Biochemist: The target is a four-helix bundle copper-binding protein: MRNEKLIHALGNCINHCNYCADACLDEENVKMMVKCIRTDRVCAEVCAALNQVLSTNYKDVQGLIDYCIKVCNACADECGKHDHKHCKDCAKACRECAEACKQYAA

The starting binder is an antibody Fv: VH: QVQLVQSGAEVKKPGASVKVSCKASGYTFTDYVLEWVRQAPRQGLEWMGEIFPYVGLTRLNQKFKDRVTMTRDTSTSTVYMELSSLRSEDTAVYYCARIHFLDEEDYWGQGTLVTVSS VL: DIVMTQTPLSLSVTPGQPASISCRSSQSLKKKKGKYFFYWYLHKPGQPPQLLIYEASKRYSGVPDRFSGSGSGTDFTLKISRVEAEDVGVYYCMQQLSLPYTFGGGTKVEIK

Co-folded model of the target and the binder:
Amino acid sequence: MRNEKLIHALGNCINHCNYCADACLDEENVKMMVKCIRTDRVCAEVCAALNQVLSTNYKDVQGLIDYCIKVCNACADECGKHDHKHCKDCAKACRECAEACKQYAA
Amino acid sequence: QVQLVQSGAEVKKPGASVKVSCKASGYTFTDYVLEWVRQAPRQGLEWMGEIFPYVGLTRLNQKFKDRVTMTRDTSTSTVYMELSSLRSEDTAVYYCARIHFLDEEDYWGQGTLVTVSS
Amino acid sequence: DIVMTQTPLSLSVTPGQPASISCRSSQSLKKKKGKYFFYWYLHKPGQPPQLLIYEASKRYSGVPDRFSGSGSGTDFTLKISRVEAEDVGVYYCMQQLSLPYTFGGGTKVEIK
């Protein structure tokens, strides 16, 4: 598969972001988690868009990759503020995804 | 600018219900939790509950949980608080608010007077 | 429920004199990262509550520097260095650490 390593990292990040956003809704103090939920949702959407584009032969992707790095790092920063396992796992997946995006070579 | 605009004053009889609306503008409605707080005459402030409009998730003060329902309409950026089985002690000014939490700003509606009298 | 106990219930203050209001919570309001989910509000008749202090000691935007908050754990204090006519109203402490969020019983501040 074309771009398989990065597509896998994006998929893992999408899954962790969606799970984390959902798990945040189950926390007692949801108000504490609202920023985390928002960044998870945005990150999952951006990663999904890049994942789908990278599955094609479309070449002009660097702008979306750069934005994905920015969003993944912002999500990791926000999730990293919380001690919940779902937040820590999401932060790790987002950092790994951002690093995978940086390693992309056209 | 952020605004929270509430529905007008209401007069109700004991046993009735009241539904107060709060229309939000100037921000992304689904991104912030909204709170309901009331103050009865000669009484303190009392938190009634909150709603997160993103999914309509509510957290209610157990004092009111059997009598209060909170809903939202994302198409109109409006939350609603309905209090049933009204008693004279429910006479109060009811506020909706986006209460300061961490780095967020503090915004309150103008208040809605609900009077319960026989 | 976290009980918030305010003292005194009322104050009558000569303009220009200091005032001090205490609030005690039934349990610590500190989370792991050292933040206090403790607030002071001023409620004037006919107006919504106004935030004065957040995180126990930080003044909210637009609040005069004559207002200061202090305290830790379970004991918190609001001080007004020089009370002015516009400071009249009922002051409430509030916690947002755990549900249900709770307010203190209020302290009425009047000018004598």

Where do they meet?

Structural biologist: Mainly along target Leu25 to Arg41, with Lys81 and Asp83 at the edge. H: and L: mark the antibody's heavy and light chains, each numbered sequentially; unprefixed residues are the target's. All structures and outcomes here are predicted, not measured.

Biochemist: What happens with valine in place of H:Phe101 and arginine in place of L:Lys35?

Structural biologist: A large predicted loss. The phenylalanine rests against Lys31 and Met32, while L:Lys35 has no stable contact. The mutant cannot be placed reliably, and neither mutation can be blamed alone.

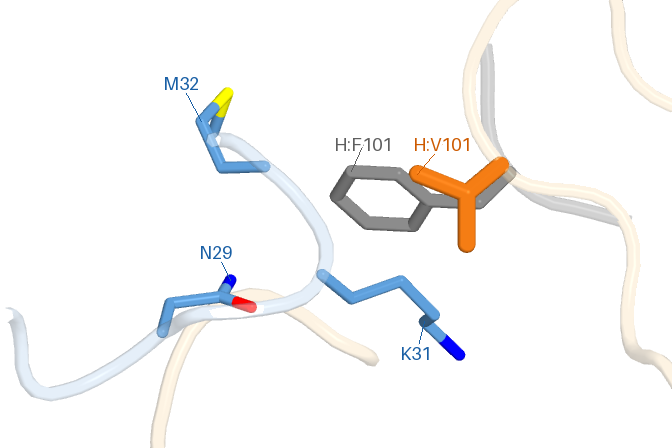
Valine (orange) in place of H:Phe101 (gray), overlaid on the earlier pose, with target Asn29, Lys31 and Met32 in blue. Throughout, dashed lines are the polar contacts of just the one model drawn; the description keeps to bonds found in a majority of the models.

Biochemist: And leucine in place of H:Phe52?

Structural biologist: That gives a predicted loss. The CDR-H2 ring covers Leu25, Val30 and Val34. The mutant's pose is uncertain, but leucine may be too small for this hydrophobic patch.

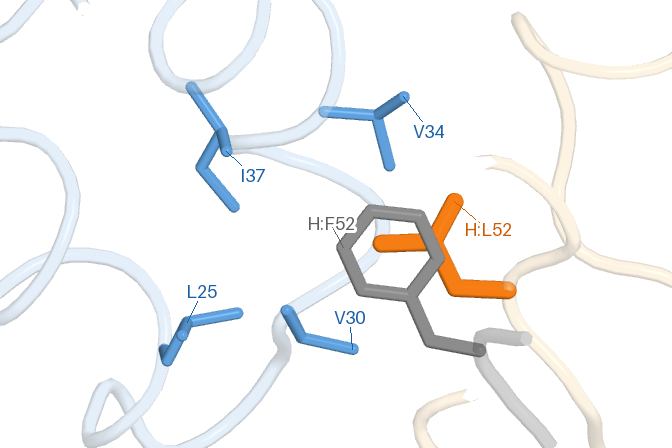
Leucine in place of H:Phe52, with Leu25, Val30 and Val34.

Biochemist: Threonine in place of H:Asp31?

Structural biologist: The predicted loss is large. Aspartate forms a salt bridge with Arg38, and no dependable pose emerges with neutral threonine, suggesting that the charge pair matters.

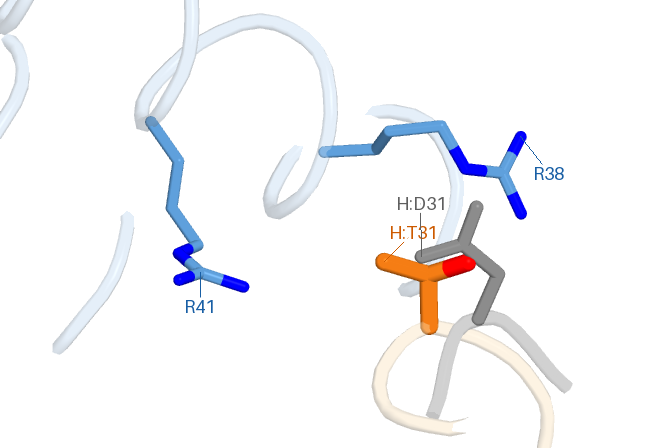
Threonine in place of H:Asp31, with Arg38 and Arg41.

Biochemist: What about valine in place of H:Ile99?

Structural biologist: Another large predicted loss, with no trustworthy pose. This CDR-H3 isoleucine has no consistent target partner, so contacts don't explain it.

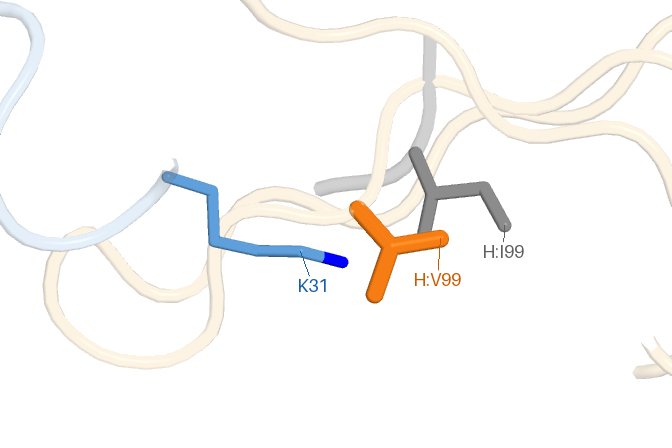
Valine in place of H:Ile99, with Lys31.

Biochemist: Tyrosine in place of L:Lys31, with asparagine in place of L:Lys58?

Structural biologist: Essentially no predicted change. Neither lysine engages the target steadily, nor does the asparagine, and the tyrosine only grazes Met32. The starting design remains the running best.

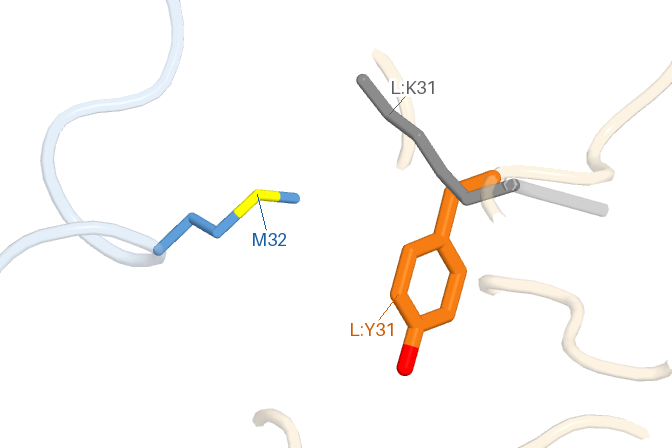
Tyrosine in place of L:Lys31, with Met32.

Biochemist: Suppose we combine valine in place of H:Phe101, glutamine in place of H:Leu102, glutamate in place of L:Lys32 and arginine in place of L:Leu97?

Structural biologist: A predicted gain, and all four enter the running best. Valine keeps the packing against Lys31 and Met32. Glutamine brushes Met32, as leucine does, but also Lys35, Glu78, Lys81 and His82, while arginine just reaches Asn29. Elsewhere, H:Glu35 adds packing against Lys31, and L:Gln96 gains Met32 packing and a backbone hydrogen bond to Asn29.

There are apparent costs: L:Glu32 trades a salt bridge with Asp83 for like charges close together, H:Asp103 loses its bridge to Lys35, and H:Phe52 leaves Val30. Closer fit around Lys31 may outweigh these, but no single mutation can take credit.

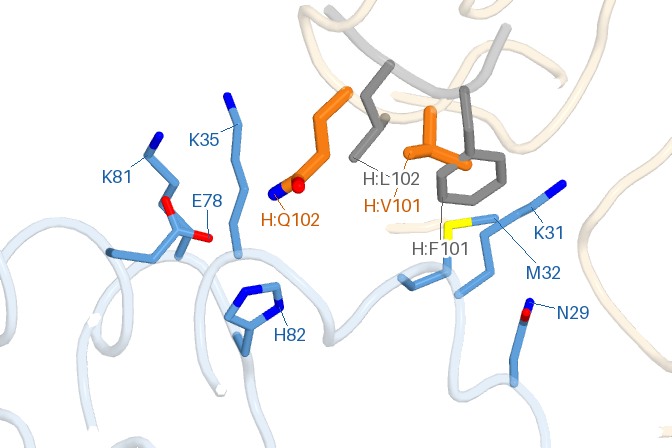
Valine in place of H:Phe101 and glutamine in place of H:Leu102, with Lys31, Met32, Lys35 and Lys81.

Biochemist: On that background, tyrosine in place of L:Lys31 alone?

Structural biologist: It brings a predicted loss. Unlike lysine, tyrosine lies against Met32. H:Gln102 also settles there and H:Phe52 regains Val30, but L:Gln96 loses Met32. The ring may displace a more useful contact.

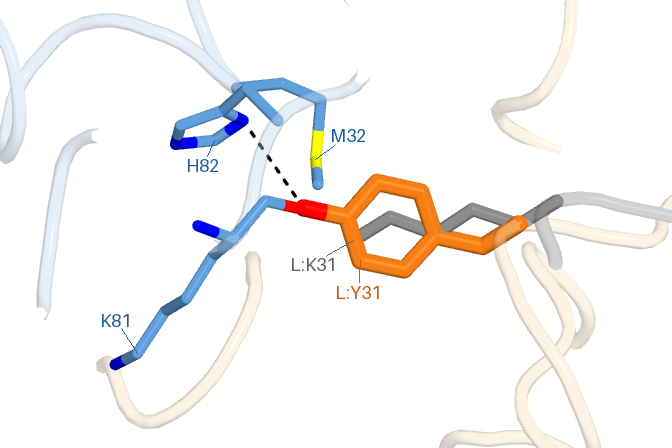
Tyrosine in place of L:Lys31, with Met32, Lys81 and His82.

Biochemist: And arginine in place of L:Lys35 by itself?

Structural biologist: The prediction is about level, so it isn't kept. Neither side chain holds a target contact. Both mutations from the first mutant thus appear tolerated in other settings, leaving that loss unexplained.

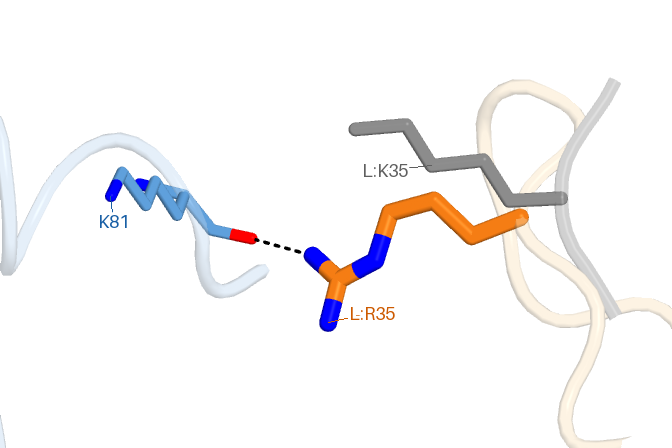
Arginine in place of L:Lys35, with Lys81.

Biochemist: Glutamine in place of H:Tyr54, plus arginine in place of L:Leu99?

Structural biologist: This pair shows a large predicted loss. Tyrosine packs against and hydrogen-bonds to Arg41, and leucine leans on Glu28. The mutant has no reliable pose; losing either packing surface could be responsible.

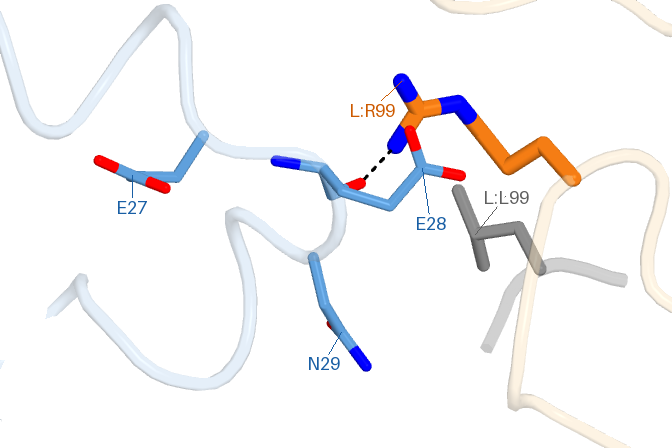
Arginine in place of L:Leu99, with Glu27, Glu28 and Asn29.

Biochemist: Tyrosine in place of H:Glu50, plus isoleucine in place of L:Phe37?

Structural biologist: A predicted gain makes this the running best. Where glutamate only skims Val30 and Lys31, tyrosine packs against both and hydrogen-bonds to their backbone. Isoleucine retains the Met32 contact, though H:Val101 and L:Gln96 lose theirs. L:Lys33 picks up His82 and a salt bridge to Asp83. The tyrosine's contacts look useful, but this mutant doesn't separate the two mutations.

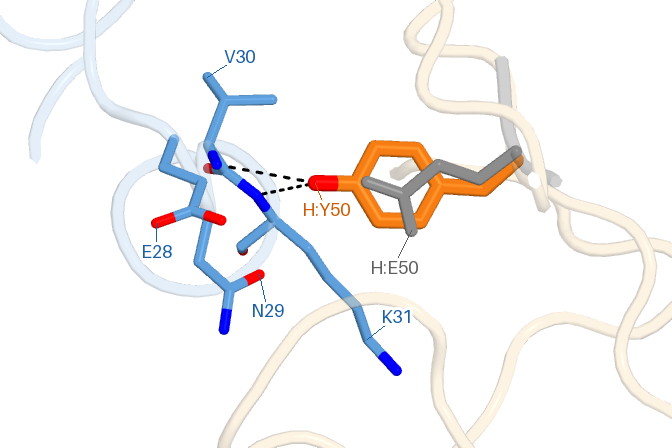
Tyrosine in place of H:Glu50, with Asn29, Val30 and Lys31.

Biochemist: What about leucine in place of the new L:Ile37?

Structural biologist: That is a predicted gain, and it is carried forward. Leucine gives up the Met32 contact, yet H:Val101 and L:Gln96 recover theirs, and H:Ile99 gains a backbone hydrogen bond to Lys31. L:Lys33 lets go of His82 and Asp83. Moving the side chain's branch point perhaps lets its neighbours fit better.

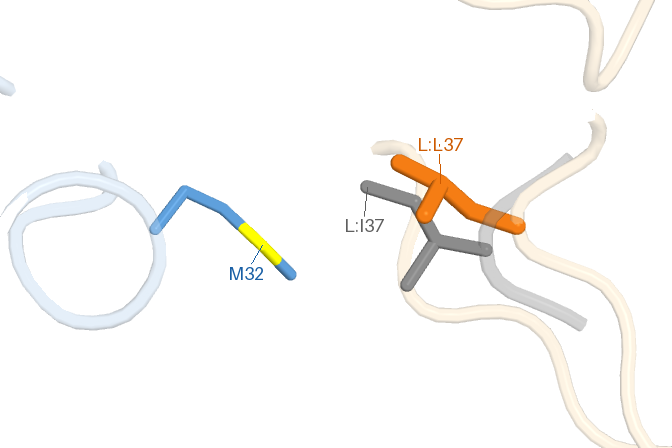
Leucine in place of L:Ile37, with Met32.

Biochemist: How about phenylalanine in place of both H:Tyr32 and H:Tyr54, methionine in place of H:Glu35 and threonine in place of H:Val101?

Structural biologist: A large predicted loss, without a credible pose. The mutations remove the charge pairing with Lys31 and the hydroxyl available to Arg41, and add polarity where valine meets Lys31 and Met32. H:Tyr32 has only glancing contact with Val34 and Arg38. Their effects can't be separated.

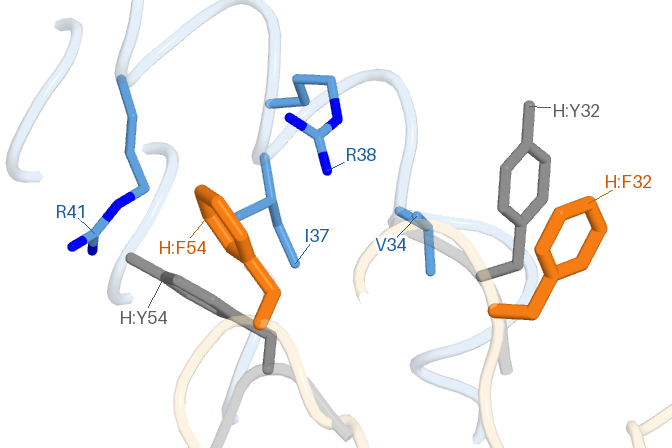
Phenylalanine in place of H:Tyr54 and H:Tyr32, with Val34, Arg38 and Arg41.

Biochemist: Threonine in place of H:Glu35, glutamate in place of H:Leu57, leucine in place of H:Gln102 and tyrosine in place of L:Gln96?

Structural biologist: Again the predicted loss is large, and the pose unresolved. In the running best, H:Glu35 and L:Gln96 give Lys31 a salt bridge and a hydrogen bond, H:Leu57 covers Val30, and H:Gln102 makes only light contacts. Replacing the lysine's partners or putting charge beside Val30 could each hurt.

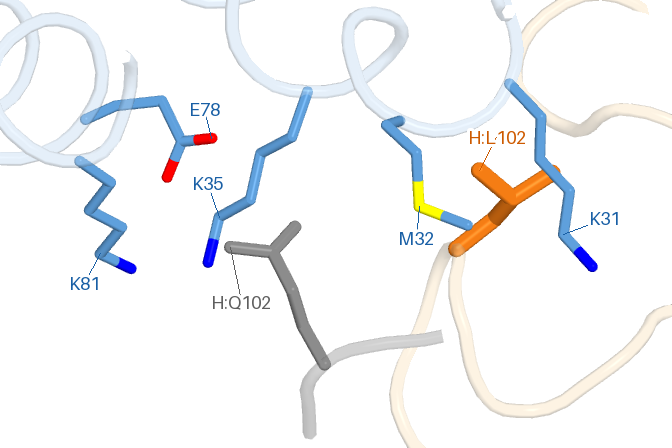
Leucine in place of H:Gln102, overlaid on the earlier pose, with Lys35, Glu78 and Lys81.

Biochemist: Glutamate in place of H:Tyr50, leucine in place of H:Phe52, lysine in place of H:Leu57 and aspartate in place of H:Ile99?

Structural biologist: Together they give a large predicted loss, and the pose shifts. Both acids form salt bridges with Lys31, replacing the earlier hydrogen bonds. H:Leu52 meets Val30 instead of Leu25 and Val34, while H:Lys57 exchanges Val30 for the backbone of Leu25 and Glu27. H:Asp31 and H:Tyr32 gain contacts, but H:Tyr54, H:Val55 and H:Arg59 lose some. Extra salt bridges apparently cannot replace the original fit.

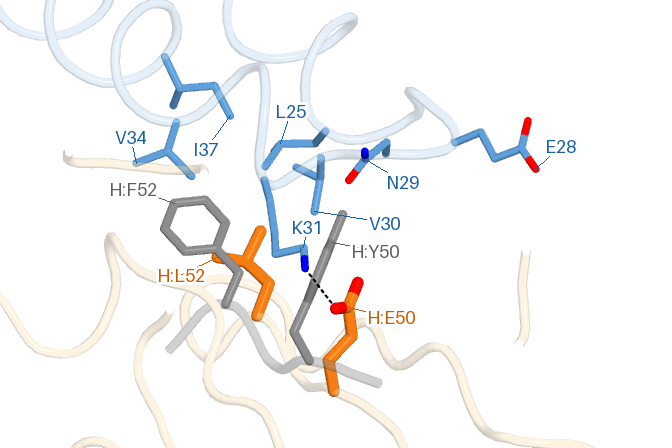
Glutamate in place of H:Tyr50 and leucine in place of H:Phe52, with Leu25, Val30, Lys31 and Val34.

Biochemist: Alanine in place of H:Val33, with tyrosine in place of L:Lys31?

Structural biologist: The result is a large predicted loss. Alanine still meets Lys31, and tyrosine extends a faint Met32 contact to Met33, His82 and His84. L:Leu37 and L:Gln96 gain contacts, but H:Val55 leaves Leu25, and hydrogen bonds from H:Tyr50 to Asn29 and H:Ile99 to Lys31 disappear. Either mutation might unsettle the heavy chain's fit.

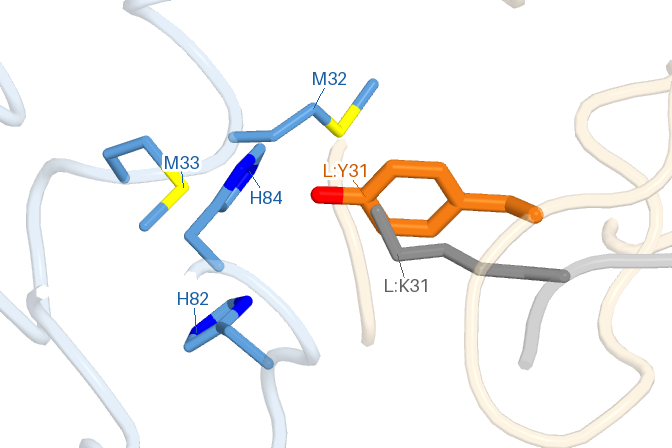
Tyrosine in place of L:Lys31, with Met32, Met33, His82 and His84.

Biochemist: And glutamate in place of H:Tyr50 alone?

Structural biologist: That reversal causes a large predicted loss. Tyrosine's packing and its hydrogen bonds to Asn29 and the Val30 and Lys31 backbone give way to marginal contact. Neighbouring contacts rearrange, with H:Ile99 losing its bond to Lys31. This isolates the tyrosine's value, probably that of a broad ring carrying a hydrogen-bond donor.

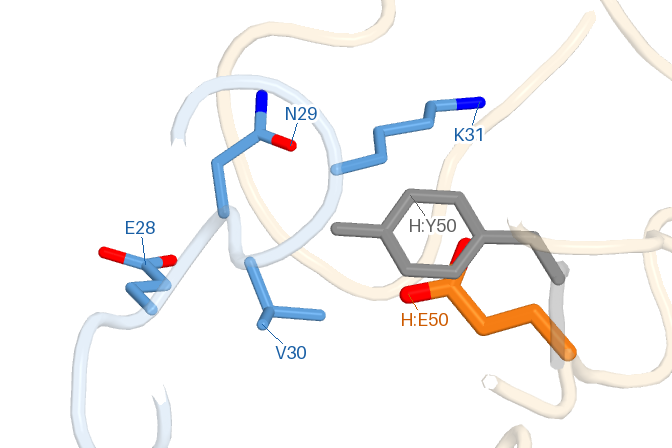
Glutamate in place of H:Tyr50, with Asn29, Val30 and Lys31.

Biochemist: Which design is best overall?

Structural biologist: The one carrying H:Tyr50, H:Val101, H:Gln102, L:Glu32, L:Leu37 and L:Arg97: VH: QVQLVQSGAEVKKPGASVKVSCKASGYTFTDYVLEWVRQAPRQGLEWMGYIFPYVGLTRLNQKFKDRVTMTRDTSTSTVYMELSSLRSEDTAVYYCARIHVQDEEDYWGQGTLVTVSS VL: DIVMTQTPLSLSVTPGQPASISCRSSQSLKKEKGKYLFYWYLHKPGQPPQLLIYEASKRYSGVPDRFSGSGSGTDFTLKISRVEAEDVGVYYCMQQRSLPYTFGGGTKVEIK

It shows a large predicted gain over the start, with moderate confidence in the interface.

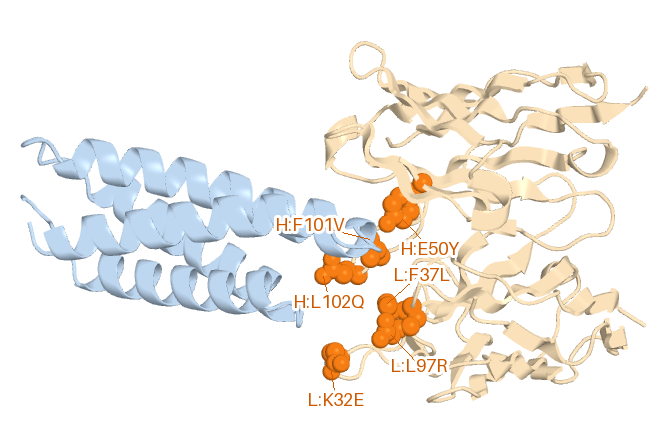
The final complex, with the target pale blue, the binder pale orange and side chains that differ from the start as orange spheres.

Biochemist: So what does this target want from a binder?

Structural biologist: The predictions favor surrounding Lys31 with an acid at H:Glu35, a hydrogen-bond partner at L:Gln96, and packing from H:Val33, H:Val101 and L:Tyr101, although none of these is tested alone. Single mutations support tyrosine at H:50 against Asn29 to Lys31, phenylalanine at H:52 over Leu25 and Val34, and aspartate at H:31 opposite Arg38. Shape also matters, with isoleucine preferred to valine at H:99 and leucine to isoleucine at L:37. Combined mutations suggest keeping H:Tyr54 on Arg41 and leucines at H:57 and L:99.

Avoid tyrosine at L:31, stripping Lys31 of its polar partners, or trading aromatic packing for additional charges.